Engineer: The target is cingulin from Streptococcus, possibly a single domain of it: MKADKSEKERQALYEKILKVDQKEDEFMTMKRQYEISLANFATDFQYLTTRMEHLLYEHPQSSAALSRDLSETQYLNRQVKNYVDVQMDELGKLSRQTRKTMEEEREKLTKERNSLPWE

The starting design is a 66-residue minibinder: MEELKKRVKELEEAVKSGDSEEVVKRYGEAVSAMPDAFKEFDAKIYRMKLIAIATGNEDLKKLLLQ

This is the structural model for those sequences.
Amino acid sequence: MKADKSEKERQALYEKILKVDQKEDEFMTMKRQYEISLANFATDFQYLTTRMEHLLYEHPQSSAALSRDLSETQYLNRQVKNYVDVQMDELGKLSRQTRKTMEEEREKLTKERNSLPWE
Amino acid sequence: MEELKKRVKELEEAVKSGDSEEVVKRYGEAVSAMPDAFKEFDAKIYRMKLIAIATGNEDLKKLLLQ
């Protein structure tokens, strides 16, 4: 029966569209978690390293070991800042590419479903 | 990051005590904890989780999202 066959095919395509929506929801949830994790890491790291430098101003001392450690602190601060900036940019690129792919898949499935005979 | 927090607190105590040698020691220990705090944040795993979700790869999702 064509009506029975088309009904099954319409339902199967509908379920595939729902799976695309589910994947997008899961992706956006993990993306938010990653964004929060990046922001918290950057904030915590900067707070602690700034605190370290402030404490040193309260107790001035000169030594070769301290000079090397101060230089290392500055180097690591730059590396963390650059790392976080790169990760945020790459996350934006991945998100845009992923949403585009999912939208294209959703459109394809919707057009296929809409092309099925009703009668 | 918890180790770095601990070392910064020890540095604070050394500064309050006024012990110059202890301040230099505790500052160096705090600096030594900075790389480990950075390594604990593994952004590669987050990116792979996002890719696994986007592709619907159930085997990769099981491995990464546990």
């Amino acid at each position: 029966m064509k009506a029975d066959k088309s009904e099954k095919e319409r339902q199967a395509l509908y379920e595939k569209i729902l799976k695309v929506d589910q994947k997008e929801d899961e992706f956006m949830t993990m993306k938010r978690q990653y964004e929060i994790s990046l922001a918290n890491f950057a904030t915590d790291f900067q707070y602690l390293t700034t605190r370290m430098e402030h404490l040193l101003y309260e107790h001035p001392q000169s030594s070769a070991a301290l000079s090397r450690d101060l230089s290392e602190t500055q180097y690591l601060n730059r590396q963390v800042k650059n790392y976080v900036d790169v990760q945020m940019d790459e996350l934006g690129k991945l998100s845009r590419q992923t949403r585009k792919t999912m939208e294209e898949e959703r459109e394809k499935l919707t057009k296929e479903r809409n092309s099925l005979p009703w009668e | 990051m918890e180790e770095l927090k601990k070392r910064v607190k020890e540095l604070e105590e050394a500064v309050k005590s006024g012990d110059s040698e202890e301040v230099v020691k505790r500052y160096g220990e705090a600096v030594s904890a900075m790389p480990d705090a950075f390594k604990e944040f593994d952004a590669k795993i987050y990116r792979m989780k996002l890719i696994a979700i986007a592709t619907g790869n159930e085997d990769l999702k099981k491995l990464l999202l546990q």

What does the site look like?

Analyst: It is a long, mostly helical surface. A hydrophobic stripe includes target Phe41, Phe45, Leu48, Met52, Leu56, Leu66, Leu76, Val80 and Tyr83, bordered by charged residues such as Asp44, Arg51 and Asp69. The binder lays its first two helices along it. All structures and binding outcomes here are computational estimates, and none has been measured.

Engineer: What does M1I do? The binder's Met1, just ahead of helix 1, touches target Phe41, Asp44, Phe45 and Leu48.

Analyst: The calculation is indifferent, so the starting design remains the current lead. Isoleucine reaches the same residues, suggesting that either hydrophobic shape fits.

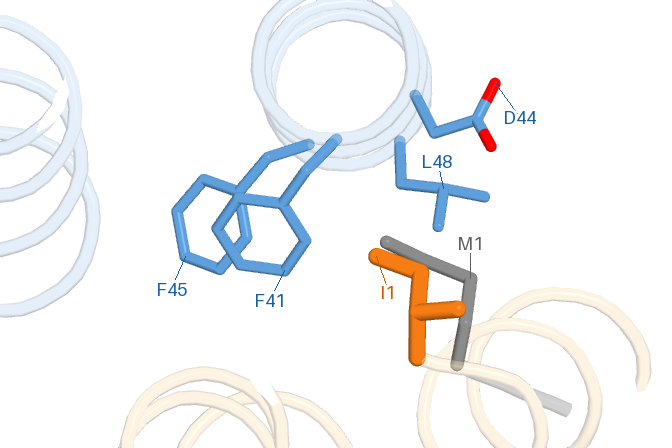
M1I beside target Phe41, Asp44, Phe45 and Leu48, with the old side chain gray, the new one orange and target residues blue. Each close-up shows one of several predicted models, with close polar atoms joined by dashes; the description keeps to bonds found in a majority of the models.

Engineer: And L65F, in helix 3, where leucine only grazes target Met30?

Analyst: No real change is expected. The ring rests more fully against Met30, but that extra contact apparently adds little.

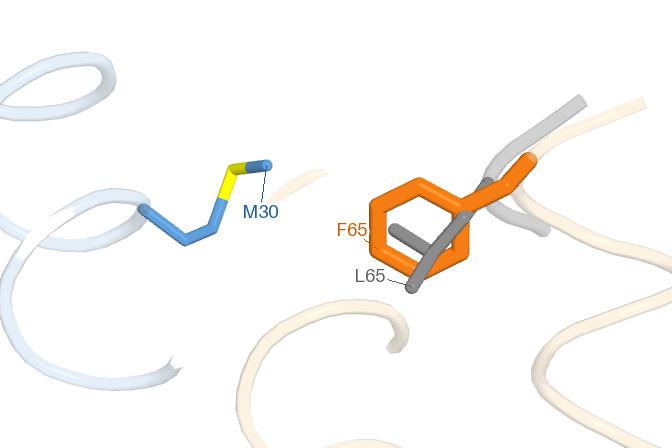
L65F with target Met30.

Engineer: V8E puts a charge in helix 1, where valine meets target Leu48, Arg51 and Met52. How does it fare?

Analyst: It comes out about even. Glutamate keeps those neighbors and forms a salt bridge with Arg51. The cost of partly burying a charge may cancel that gain.

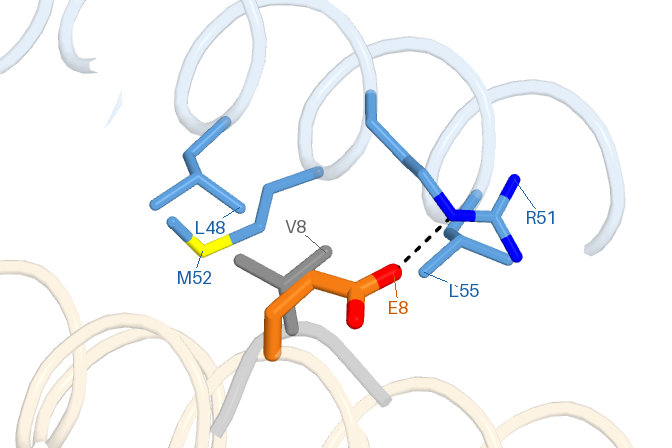
V8E with target Leu48, Arg51, Met52 and Leu55.

Engineer: What about K49M? This helix 2 lysine lies against target Met30.

Analyst: Predicted binding is essentially unchanged. Methionine also contacts Met30, so the charge seems unimportant in this design.

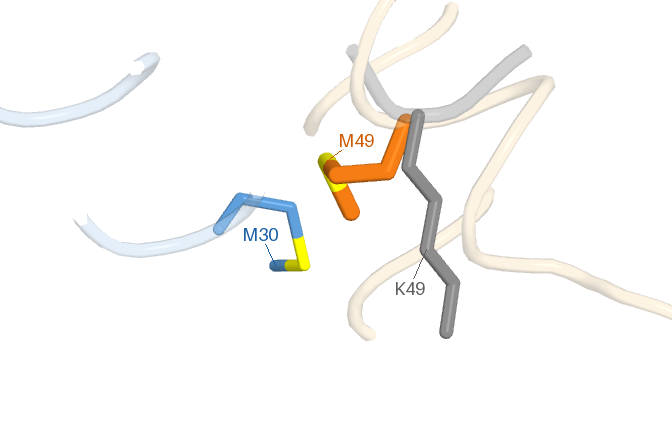
K49M with target Met30.

Engineer: Y27L replaces a helix 2 tyrosine that touches target Met52, Leu56, Leu66, Asp69 and Leu70 and hydrogen-bonds to Thr73. What happens?

Analyst: The mutant is computed to be level with the current lead. Leucine retains only Leu56, Leu66 and Asp69, while binder Val24 gains contact with Leu66. A smaller hydrophobic side chain appears sufficient.

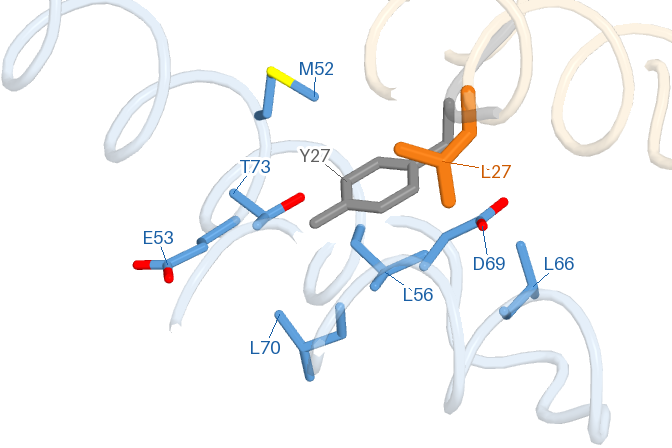
Y27L with target Met52, Glu53, Leu56, Leu66, Asp69, Leu70 and Thr73.

Engineer: And K5R, where the helix 1 lysine leans on target Leu48?

Analyst: It is neither favored nor disfavored. Arginine keeps Leu48 and adds a salt bridge to target Asp44. Losses elsewhere may offset this: binder Met1 leaves target Phe41, and binder Arg47 loses its hydrogen bond to target Gln87.

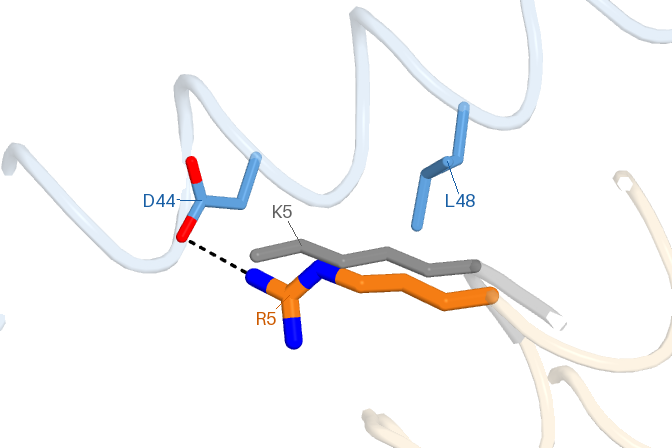
K5R with target Asp44 and Leu48.

Engineer: What does Y27R do at the tyrosine lying among target Met52, Leu56, Leu66, Asp69 and Leu70?

Analyst: That substitution is expected to hurt. Arginine keeps Leu56, forms a salt bridge with Asp69 and hydrogen-bonds to target Gln61, but gives up Met52, Leu66, Leu70 and the bond to Thr73. The new polar contacts probably cannot pay for placing a charge in a largely hydrophobic patch.

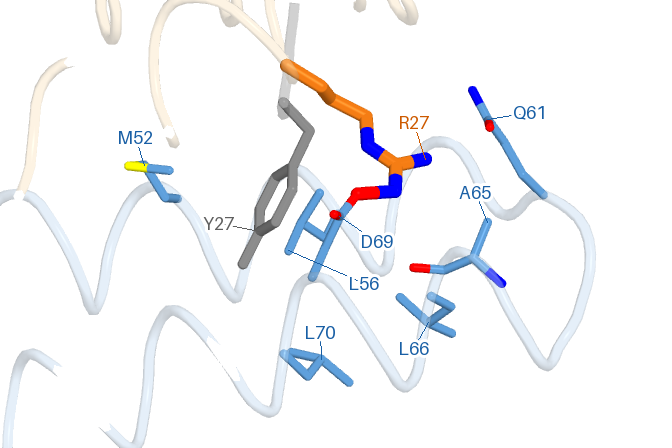
Y27R with target Met52, Leu56, Gln61, Ala65, Leu66, Asp69 and Leu70.

Engineer: F41L changes the binder's own Phe41, in helix 2, which contacts target Tyr34, Ser37, Leu38, Phe41 and Tyr83. How does it fare?

Analyst: The calculation favors it, and this mutant becomes the current lead. Leucine touches just target Phe41 and Tyr83, but other contacts appear: binder Ala37 meets target Phe41, binder Asp42 hydrogen-bonds to Tyr83, and binder Lys5 pairs with target Asp44. Binder Pro35 and Ala43 lose some contact. The smaller side chain may let the helix settle differently against the target.

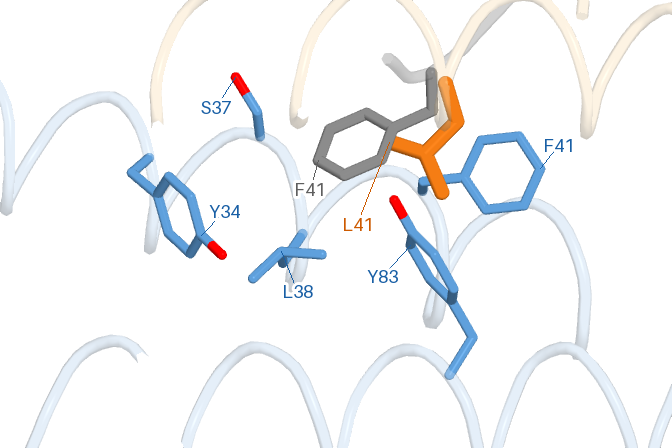
F41L with target Tyr34, Ser37, Leu38, Phe41 and Tyr83.

Engineer: With F41L carried forward, what about A30V? This helix 2 alanine sits against target Met52.

Analyst: It is strongly disfavored by the calculation. Valine still touches Met52, but binder Leu11 loses that residue, and binder Met34 loses target Thr49. The space probably cannot take a branched side chain without disturbing its neighbors.

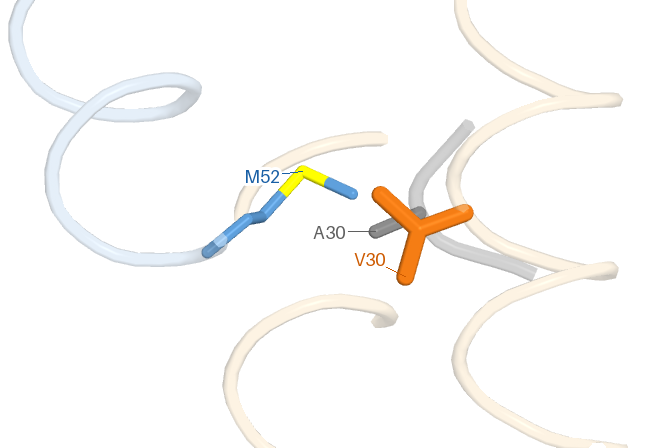
A30V with target Met52.

Engineer: And D42T, at the helix 2 aspartate that both touches and hydrogen-bonds to target Tyr83?

Analyst: The prediction hardly moves, so aspartate stays. Threonine lies against Tyr83 without the hydrogen bond, which suggests that bond is dispensable.

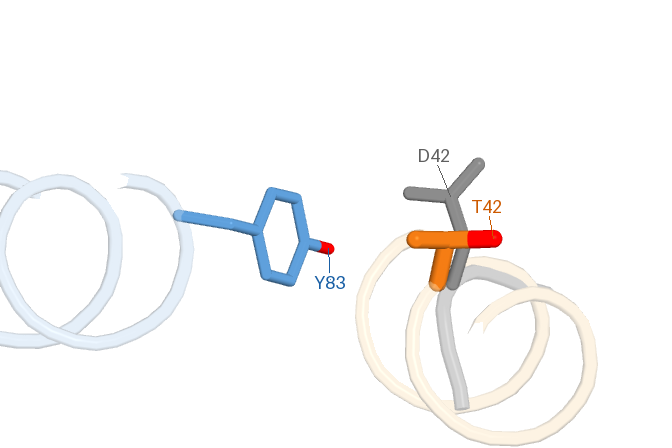
D42T with target Tyr83.

Engineer: A52G removes a methyl group late in helix 2, which in the current lead meets target Phe27. What follows?

Analyst: It is expected to hurt. Glycine only brushes target Phe27 and Leu94. Binder Lys44, Met48 and Lys49 also lose contacts with target Ser37, Gln33 and Glu90, respectively. Both lost packing and glycine's tendency to loosen helices could contribute.

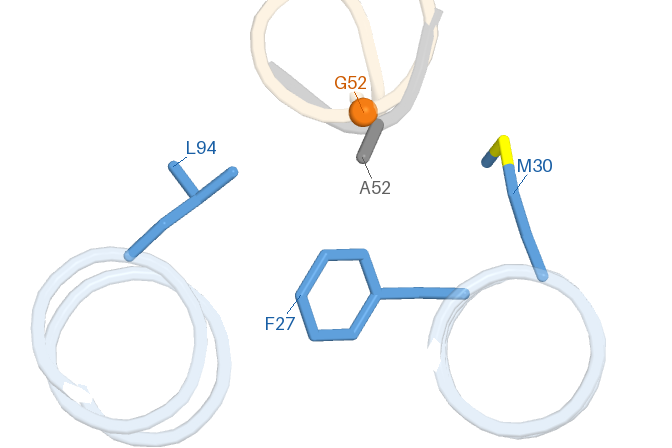
A52G with target Phe27, Met30 and Leu94.

Engineer: What about F38D? That phenylalanine, midway along helix 2, rests on target Val80 and Tyr83.

Analyst: The calculation disfavors it heavily. The mutant cannot be placed reliably on the target, so its contacts are unknown. Replacing a large ring with a short, charged group plausibly removes a hydrophobic anchor.

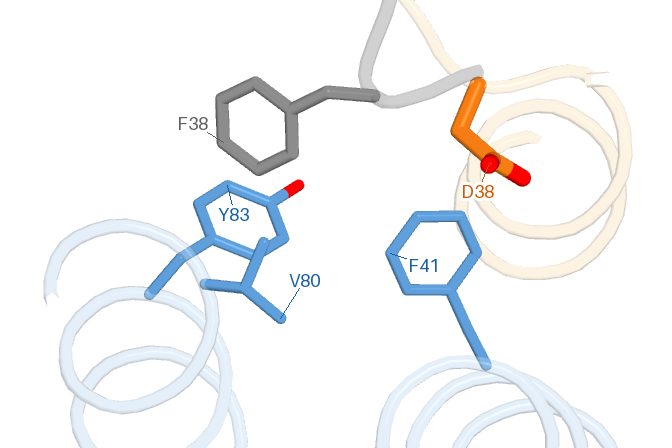
F38D laid onto the earlier design's pose, with target Phe41, Val80 and Tyr83.

Engineer: And I45Y, where the helix 2 isoleucine contacts target Tyr34, Leu38 and Gln87?

Analyst: This one is disfavored by the calculation. Tyrosine finds no consistent partner on the target. Binder Met48 loses target Gln33, and binder Lys49 loses its polar links to target Gln87 and Glu90. The ring may be too bulky for the place isoleucine occupies.

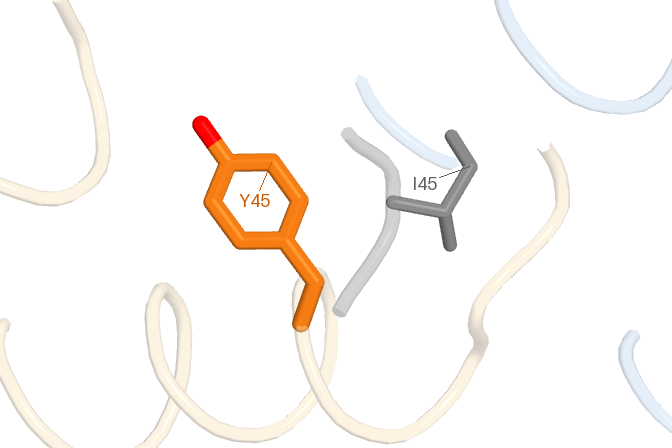
I45Y with the old binder laid onto the new pose and no target residue near enough to draw.

Engineer: How does Y27K fare? In the current lead, the tyrosine still touches target Met52, Leu56, Leu66, Asp69 and Leu70.

Analyst: It is expected to hurt badly. Lysine keeps Leu56 and forms a salt bridge with Asp69, but loses Met52, Leu66 and Leu70. New contacts farther along the binder do not rescue it. As with arginine, charge seems a poor replacement for hydrophobic coverage here.

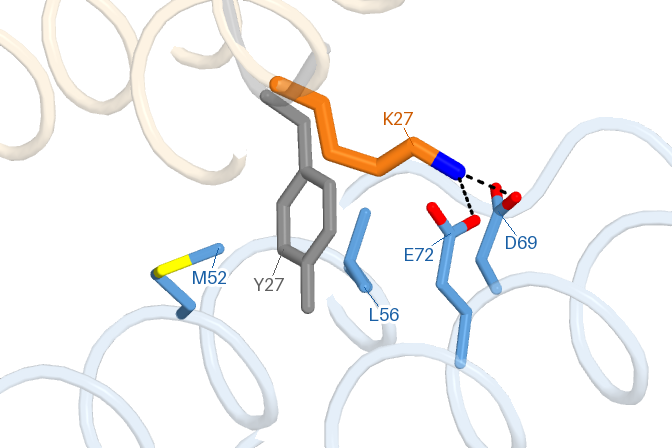
Y27K with the old binder laid onto the new pose, showing target Met52, Leu56, Asp69 and Glu72.

Engineer: P35V replaces a proline within helix 2 that now only skims target Leu76. What happens?

Analyst: The substitution is expected to help, making F41L/P35V the current lead. Valine sits against Leu76, binder Phe38 gains target Gln79, and binder Val8 gains target Arg51, though the salt bridge from binder Lys5 disappears. Valine also supplies the backbone amide hydrogen that proline lacks, so the benefit could come from a more regular helix as well as closer packing.

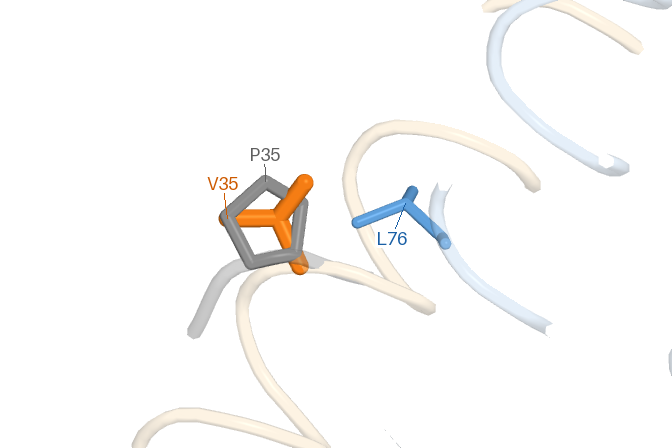
P35V with target Leu76.

Engineer: What about M34F next door? The methionine lies among target Phe45, Thr49, Met52, Thr73 and Leu76.

Analyst: The calculation strongly disfavors it. Phenylalanine keeps those contacts except Met52, while binder Leu4 loses target Phe45 and binder Phe38 loses target Gln79. A rigid ring probably cannot follow a pocket that flexible methionine fits.

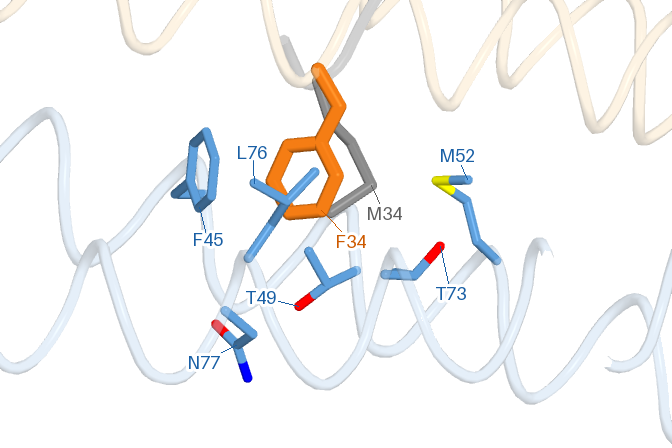
M34F with target Phe45, Thr49, Met52, Thr73, Leu76 and Asn77.

Engineer: And Y27F? The tyrosine covers the patch around target Leu56 and Leu66, with its hydroxyl bonded to target Thr73.

Analyst: No appreciable difference is predicted, and tyrosine stays. Phenylalanine keeps target Met52, Leu56, Leu66, Asp69 and Leu70 without the hydrogen bond. Together with the leucine mutant, this suggests that hydrophobic character matters more than the hydroxyl.

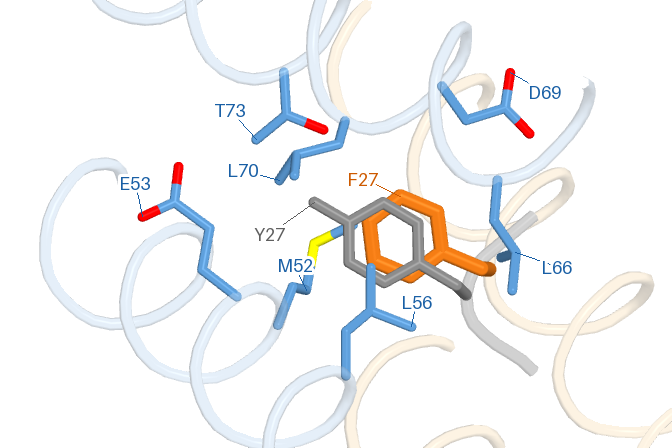
Y27F with target Met52, Glu53, Leu56, Leu66, Asp69, Leu70 and Thr73.

Engineer: Which design comes out best overall?

Analyst: F41L/P35V is favored over the start and has a confidently modelled interface. Its sequence is: MEELKKRVKELEEAVKSGDSEEVVKRYGEAVSAMVDAFKELDAKIYRMKLIAIATGNEDLKKLLLQ

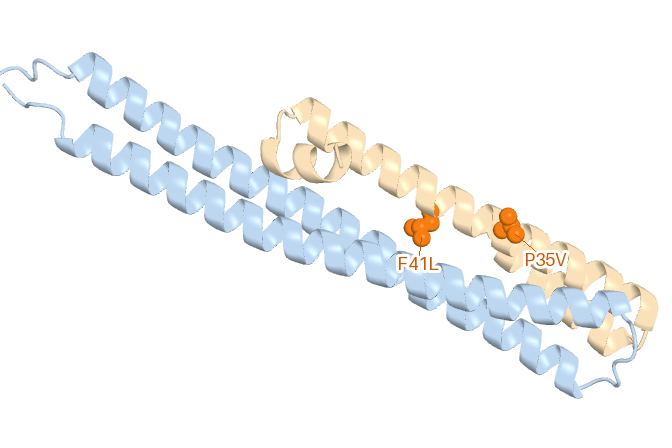
The whole final complex, with the target pale blue, the binder pale orange and the F41L/P35V side chains as orange spheres.

Engineer: So what does this target want from a binder?

Analyst: The predictions favor a closely fitted hydrophobic face centered on binder helix 2. Position 27 takes tyrosine, phenylalanine or leucine against target Leu56 and Leu66. Position 30 suits a small alanine against target Met52, and position 34 a flexible methionine between target Phe45 and Leu76. Binder Phe38 appears to anchor on target Val80 and Tyr83. Valine is preferred to proline at 35, and leucine to phenylalanine at 41.

Binder Leu4, Val8 and Leu11 extend that face along helix 1, over target Phe45, Leu48, Met52 and Leu55. Binder Ile45 and Ala52 are preferred to their replacements, although modelled contacts at that end shift between designs, making the reasons less certain.

The predictions argue against positive charge at 27, aspartate at 38, glycine at 52, and extra bulk at 30, 34 or 45. Salt bridges introduced at 5 and 8 bring no computed gain, and those at 27 come with a net loss. What they favor is nonpolar side chains sized to the available space on an uninterrupted helix.